# Shaping an antibody against a DUF4242 domain-containing protein

The surface this antibody Fv covers on its target, a DUF4242 domain-containing protein, is a helical face mixing charged and hydrophobic side chains, bordered by loop and strand residues. All structures and binding outcomes here come from computation, not experiment.

Target sequence: MTTQPFFMVYLENEKTPAFIHTTLDSAENEAKRLARIYKKKAFVLCSIKSFEINEFTISDCRPESDLPF

Starting design: VH: EVQLVQSGAEVKKPGESLKISCKGSGYTFTNDDIGWVRQMPGKGLEWMGIIHFYLSLTRYSPSFQGQVTISADKSITTAYLQWSSLKASDTAMYYCARDYGPYGYSYWGQGTLVTVSS VL: DIVMTQTPLSSPVTLGQPASISCRSSQSLEDDDGENLLSWLQQRPGQPPRLLIYDASNRFSGVPDRFSGSGAGTDFTLKISRVEAEDVGVYYCMQSLEVPYTFGGGTKVEIK

Co-folded model of the target and the binder:
Amino acid sequence: MTTQPFFMVYLENEKTPAFIHTTLDSAENEAKRLARIYKKKAFVLCSIKSFEINEFTISDCRPESDLPF
Amino acid sequence: EVQLVQSGAEVKKPGESLKISCKGSGYTFTNDDIGWVRQMPGKGLEWMGIIHFYLSLTRYSPSFQGQVTISADKSITTAYLQWSSLKASDTAMYYCARDYGPYGYSYWGQGTLVTVSS
Amino acid sequence: DIVMTQTPLSSPVTLGQPASISCRSSQSLEDDDGENLLSWLQQRPGQPPRLLIYDASNRFSGVPDRFSGSGAGTDFTLKISRVEAEDVGVYYCMQSLEVPYTFGGGTKVEIK
Repeated sequence: MTTQPFFMVYLENEKTPAFIHTTLDSAENEAKRLARIYKKKAFVLCSIKSFEINEFTISDCRPESDLPF
Repeated sequence: EVQLVQSGAEVKKPGESLKISCKGSGYTFTNDDIGWVRQMPGKGLEWMGIIHFYLSLTRYSPSFQGQVTISADKSITTAYLQWSSLKASDTAMYYCARDYGPYGYSYWGQGTLVTVSS
Repeated sequence: DIVMTQTPLSSPVTLGQPASISCRSSQSLEDDDGENLLSWLQQRPGQPPRLLIYDASNRFSGVPDRFSGSGAGTDFTLKISRVEAEDVGVYYCMQSLEVPYTFGGGTKVEIK
């Protein structure tokens, strides 16, 4: 429920895809349409994994002679 | 909402050049094709060709190959149909249409009437 | 090129009566997955074409259920169960199986 795959259509030897399909059926229909029109192999791509960073590490690099005390 | 808005009617003379436009709005243009369709006065529909906005790929009907140029400027979501030298036989209504998904031409521009006469 | 032949050329119809339009293609419009890539368009007087039916039998969004499409392969039919005044116009079939896309010659529906 929290993570759903998304799909993109890549036409062989063309630009990286830019459009996200939320269903497999939508991507397959588009792949077939483009392959018919442009006579190129069309791939349906699917997201497999995502990675995310949740925290920052903070370092204090101030010179000791400038610190108040 | 999805809209295709075409440039206004044109009255031209034979031998003149012309570029008409089809601007899309209301949706993302990254996976769409725009087709161009001619309708001569009192006649049916004729497919002229198609362009993919993002990929800039084109296909032409054999009847129109070399007769017109189809192009696009994706930065302003606009497709173009262009003649280098108009003929009287180019007098017609020209439509653009959006080709996406399983629907074929689901959305059509309002048309651009081109009149070519001496 | 796929040749699309429509009949009749003109269909005068009494209000409230059915209309039936035929479209025949010179070759099968069935793709590798069994879908028939045939659309029906309506062009009302003075207006651009409007999609009615896609994939032979699916009504597009906003199209009244009095419009229905049927057929497969090379033979397709558009039916209007009860013609209304706003249904006057020219109807076209279109194939999108292969480039160049091609249209039928059109069928004019009018009220008699």

Antibody residues are marked heavy or light and numbered sequentially along each chain; unmarked residues belong to the target. Each step is compared with the running best.

## Step 1: heavy D32S/G101A, light Y101F

Heavy D32 has no steady contact, heavy G101 grazes E30 and R33, and light Y101 grazes I37. What happens when all three change?

Prediction: Binding strengthens, and this becomes the running best. Heavy A101 packs against N29 and R33, and light F101 against I37. Closer packing may outweigh heavy N31's lost hydrogen bond to E30.

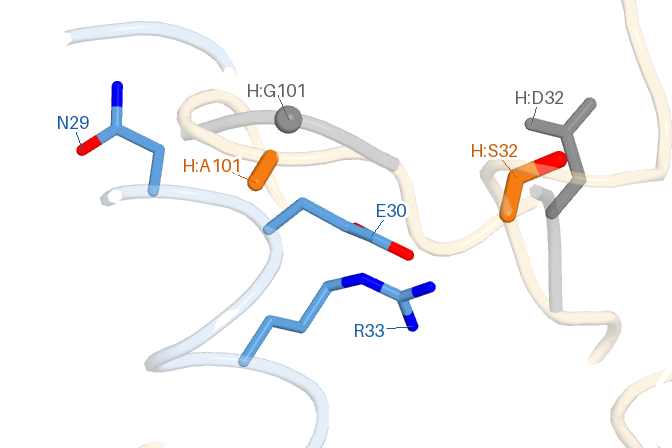
Heavy G101A/D32S near N29, E30 and R33, with old side chains gray, new ones orange and target residues blue. These views use one predicted model apiece and draw its polar contacts as dashes; a bond that most other predictions lack is treated as absent in the text.

## Step 2: heavy Y54F/Y100W, light V99I

Heavy Y54 hydrogen-bonds to T16's backbone, heavy Y100 brushes R33, and light V99 rests on I37. Do conservative substitutions matter here?

Prediction: They weaken binding. Heavy F54 keeps K15 and A18 but loses the T16 bond, and the other contacts hold, which suggests the hydroxyl matters.

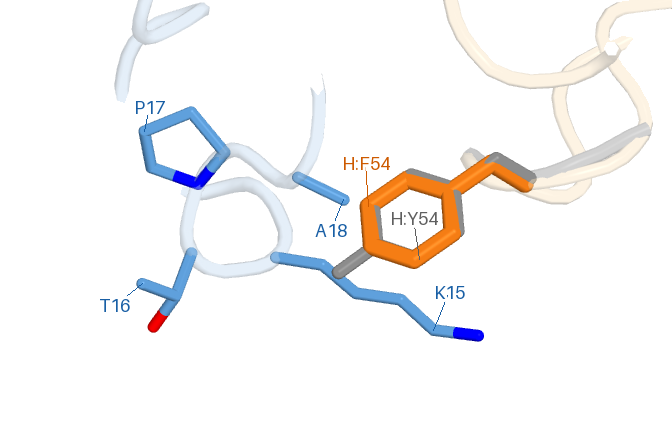
Heavy Y54F beside target K15, T16 and A18.

## Step 3: heavy T30M/A101Y, light F101I

Heavy T30 touches A18, heavy A101 meets N29 and R33, and light F101 covers I37. How does resizing them play out?

Prediction: Binding weakens. Heavy Y101 hydrogen-bonds to N29 but leaves R33, light I101 loses I37, and light-chain contacts with R36 disappear. A poorer fit along the helix is the likely cause.

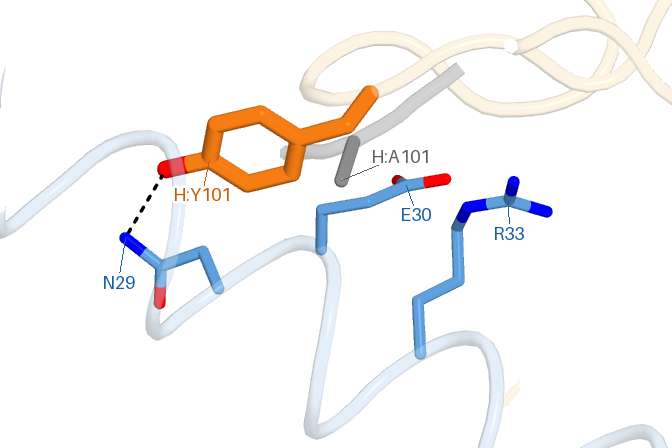
Heavy A101Y beside target N29, E30 and R33.

## Step 4: heavy T30R/D99H, light L97Y

Heavy T30 touches A18, heavy D99 forms a salt bridge with R33, and light L97 skims R36. What do larger side chains bring?

Prediction: Binding is about unchanged, so the running best stays. Heavy H99 packs and hydrogen-bonds with R33, as light Y97 does with R36, perhaps offsetting the lost salt bridge.

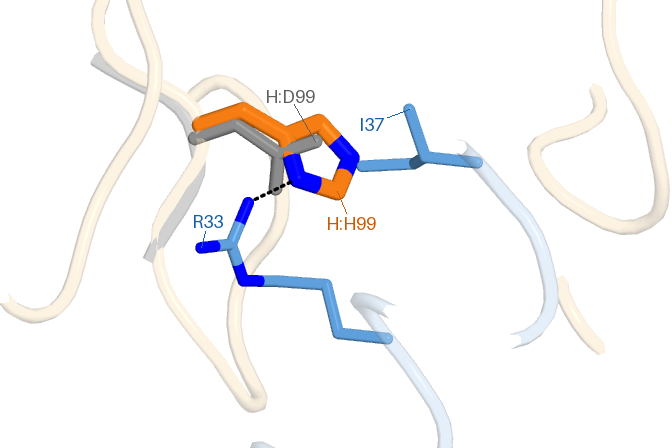
Heavy D99H beside target R33 and I37.

## Step 5: heavy T30R/D33L/L55Y/A101S

Heavy D33 bonds to R33 and Y38. Heavy T30 touches A18, heavy L55 touches L34, and heavy A101 meets N29 and R33. What follows from replacing them?

Prediction: The set weakens binding. Heavy Y55 reaches L11, E14 and K15, but heavy L33 cannot make the aspartate's polar bonds and heavy S101 loses R33. Those losses probably dominate.

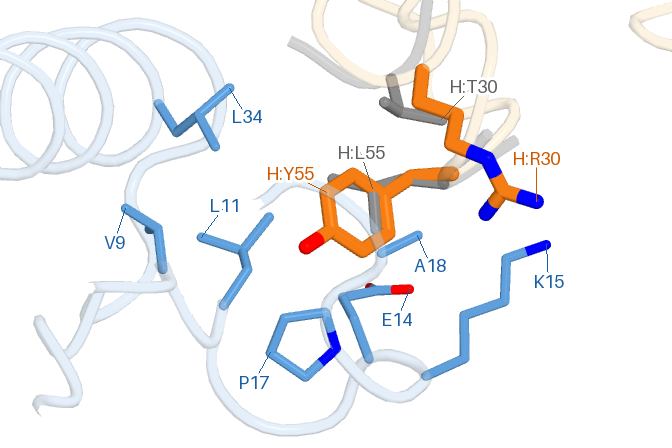
Heavy L55Y/T30R with target L11, E14, K15, A18 and L34.

## Step 6: heavy H52F/Y54T/L55K/L57H

In CDR-H2, heavy H52 and heavy L57 hold Y38, heavy Y54 lies along K15 to A18, and heavy L55 touches L34. How does a rewritten loop fare?

Prediction: Binding weakens greatly. The antibody cannot be placed reliably, so no contacts are available to explain the loss.

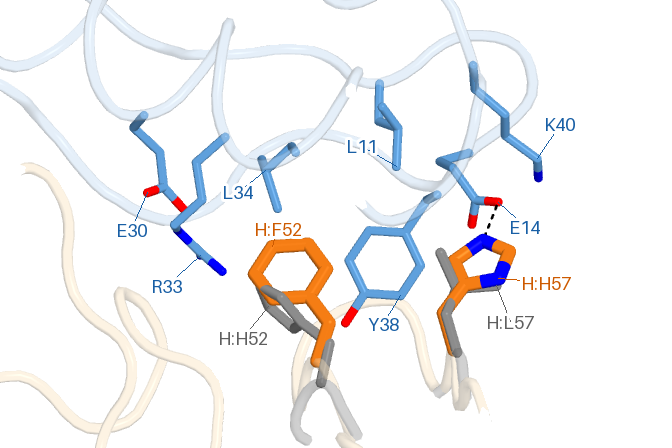
Heavy L57H/H52F with target E14, L34 and Y38.

## Step 7: heavy N31R/H52D/L57I/T58M

Heavy N31 rests on F19, heavy H52 and heavy L57 make backbone hydrogen bonds to Y38, and heavy T58 grazes it. Which way does binding move?

Prediction: It weakens. Heavy R31 adds H21 and S26 contacts, and heavy D52 keeps its Y38 bond, but heavy I57 loses its own. That loss, or the new charges, may be responsible.

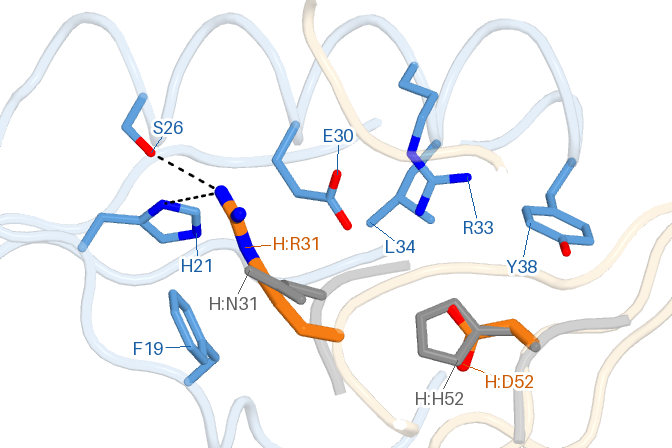
Heavy N31R/H52D with target F19, H21, S26 and Y38.

## Step 8: heavy H52R/P102L, light L97D

Heavy H52 holds Y38, while heavy P102 skims N29 and light L97 skims R36. What comes of adding two charges and removing a proline?

Prediction: Binding is far weaker, with no dependable model of the complex. Arginine may fit poorly beside Y38, but no substitution is isolated.

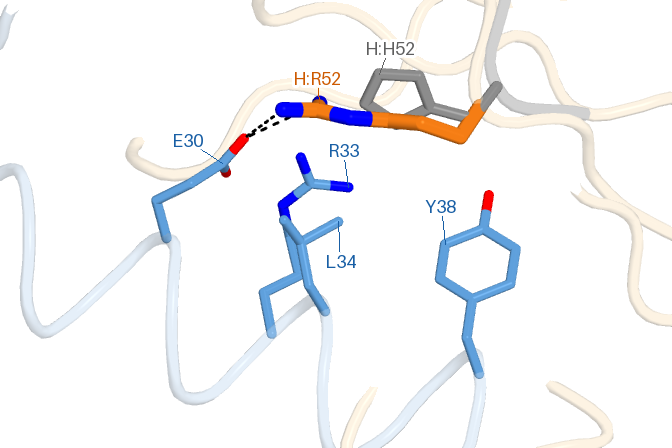
Heavy H52R with target E30, R33, L34 and Y38.

## Step 9: heavy T28S, light E35N/V99I/F101Y

Heavy T28 touches F19, light E35 has no steady partner, and light V99 and light F101 press on I37. Do these modest changes register?

Prediction: Binding hardly shifts, and the set is dropped. Packing around I37 loosens, while heavy R59 moves its hydrogen bond from I37's backbone to Y38's, possibly compensating.

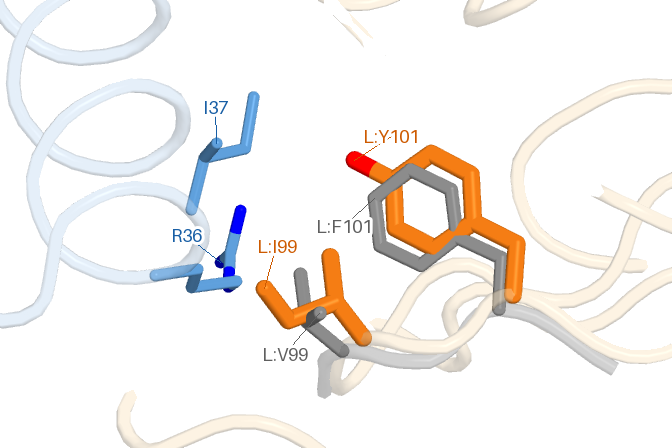
Light V99I/F101Y beside target R36 and I37.

## Step 10: heavy T28D/T30R/L55Y/D99H

The old residues contact F19, A18, L34 and R33, respectively. What do three familiar substitutions do alongside a new aspartate?

Prediction: Together they strengthen binding and are carried forward. Heavy D28 keeps F19, heavy R30 bonds to A18's backbone, heavy Y55 spans L11, E14 and K15, and heavy H99 hydrogen-bonds to R33. Unlike in step 5, heavy D33 and heavy A101 remain, which may let the wider coverage pay off.

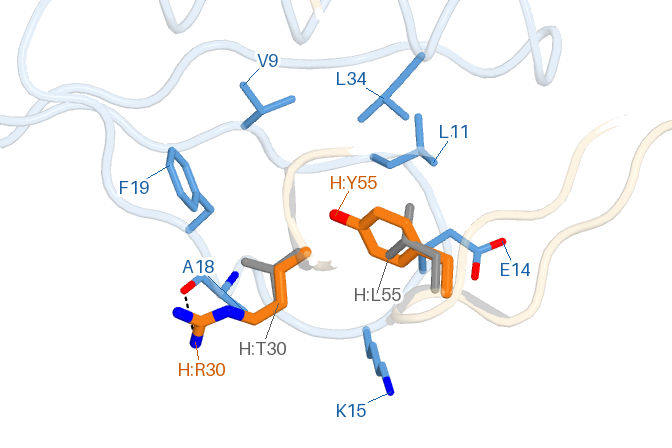
Heavy L55Y/T30R with target L11, E14, K15, A18 and F19.

## Step 11: heavy S32I/Y54M, light L97H

Heavy S32 brushes R33, heavy Y54 engages K15, T16 and A18, and light L97 skims R36. What is the effect of this trio?

Prediction: Binding weakens sharply. Light H97 gains a backbone hydrogen bond to R36, but heavy M54 has no steady contact. Losing the aromatic ring's hold on the target loop probably explains it.

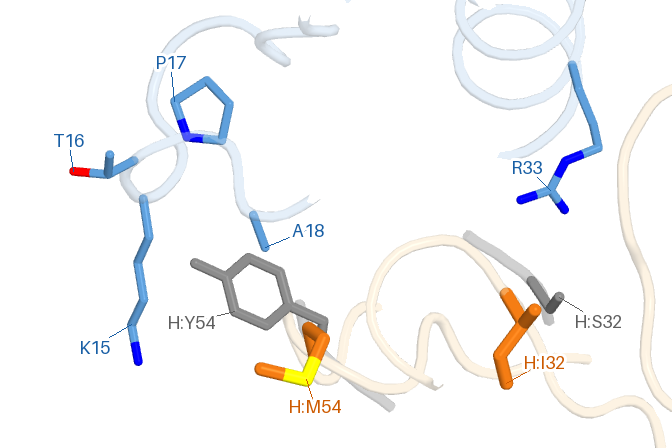
Heavy Y54M/S32I with target K15, T16, A18 and R33.

## Step 12: heavy R30F/N31Y/I50E

Heavy R30 bonds to A18, heavy N31 touches F19, and heavy I50 sits against I37. How do two aromatics and an acid compare?

Prediction: They greatly weaken binding. Heavy Y31 keeps F19, but heavy F30 loses A18. Heavy E50 trades I37 for a salt bridge with R33, perhaps drawing it from heavy H99, whose hydrogen bonds vanish.

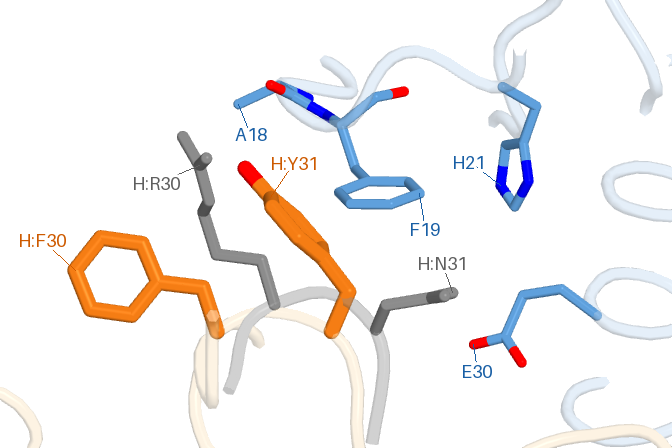
Heavy N31Y/R30F beside target A18, F19 and H21.

## Step 13: heavy D33S/F53R, light S96D

Heavy D33 pairs with R33 and hydrogen-bonds to Y38, heavy F53 lacks steady contact, and light S96 grazes R36. Does rearranging charge matter?

Prediction: Binding stays about level, and the running best is kept. Heavy S33 hydrogen-bonds to both R33 and Y38, suggesting that polar bonds can stand in for the salt bridge.

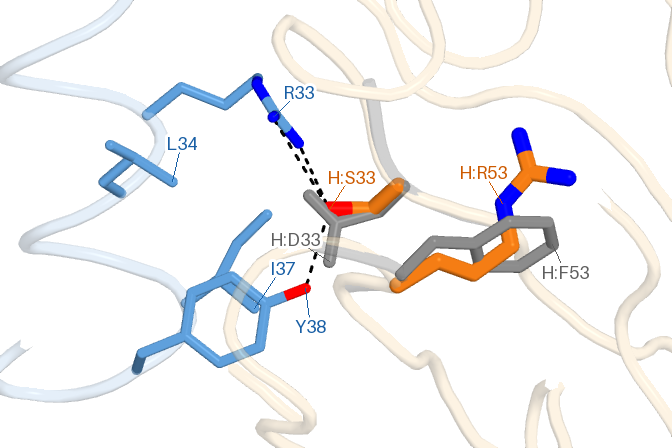
Heavy D33S/F53R with target R33, I37 and Y38.

## Step 14: heavy F53M/Y100T, light L97Y

Heavy F53 has no steady partner, heavy Y100 brushes R33, and light L97 skims R36. What happens at these peripheral positions?

Prediction: Binding strengthens, giving a new running best. Light Y97 lies against R36 and makes a backbone hydrogen bond to it, though light D31's salt bridge there is lost. The tyrosine plausibly helps, but it also appeared in the neutral step 4, so the heavy substitutions may contribute.

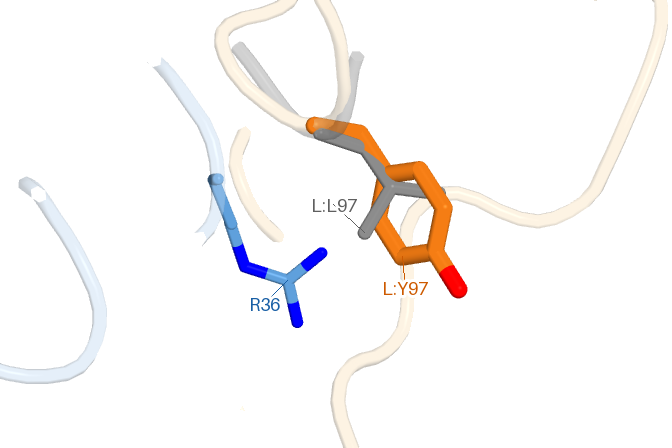
Light L97Y beside target R36.

## Step 15: heavy N31W/L57F/T100A, light D31S

Heavy N31 touches F19, heavy L57 contacts E14 and Y38, heavy T100 brushes R33, and light D31 now pairs with K32. What if the first two grow and the others shrink?

Prediction: Binding weakens greatly. Heavy W31 bonds to E30 and heavy F57 reaches L11 and K40, but the latter's Y38 hydrogen bond goes, along with light D31's salt bridge and heavy R59's packing against I37. These losses seem to outweigh the gains.

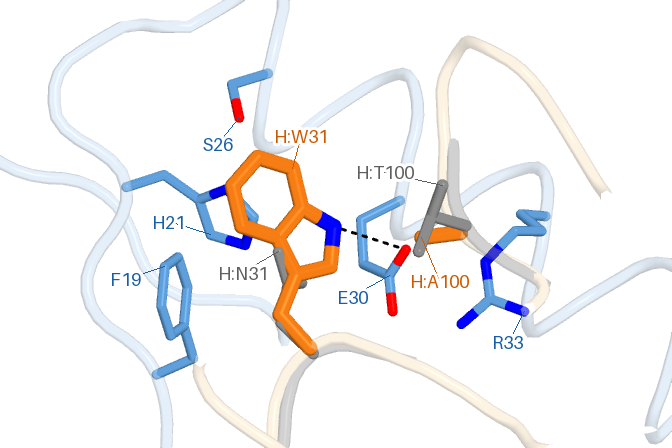
Heavy N31W/T100A with target F19, E30 and R33.

## The overall best design

The step 14 design carries heavy T28D/T30R/D32S/F53M/L55Y/D99H/Y100T/G101A and light L97Y/Y101F. This combination is predicted to strengthen binding greatly over the start, with moderate confidence in the modelled interface.

Final design: VH: EVQLVQSGAEVKKPGESLKISCKGSGYDFRNSDIGWVRQMPGKGLEWMGIIHMYYSLTRYSPSFQGQVTISADKSITTAYLQWSSLKASDTAMYYCARHTAPYGYSYWGQGTLVTVSS VL: DIVMTQTPLSSPVTLGQPASISCRSSQSLEDDDGENLLSWLQQRPGQPPRLLIYDASNRFSGVPDRFSGSGAGTDFTLKISRVEAEDVGVYYCMQSYEVPFTFGGGTKVEIK

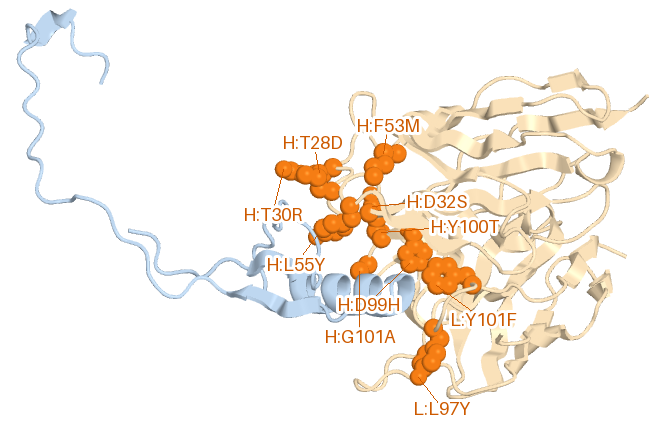
The final complex, with the target pale blue, the binder pale orange and substituted side chains as orange spheres.

## What this target wants

Because substitutions came in groups, these preferences are inferences. Along the helix, the predictions favor hydrogen-bonding side chains at heavy 33 and heavy 99 for R33, with a small alanine at heavy 101. I37 suits hydrophobic partners at heavy 50, light 99 and light 101. R36 takes a tyrosine at light 97, and K32 pairs with acids at light 31 and light 33. Heavy H52 and heavy L57 hold Y38.

Over the neighboring loop and strand, the predictions favor tyrosines at heavy 54 and heavy 55 and arginine at heavy 30. They disfavor sets that replace heavy H52, heavy Y54 or heavy L57, put an acid at heavy 50, make heavy 33 hydrophobic, or add bulk at heavy 31 or heavy 101.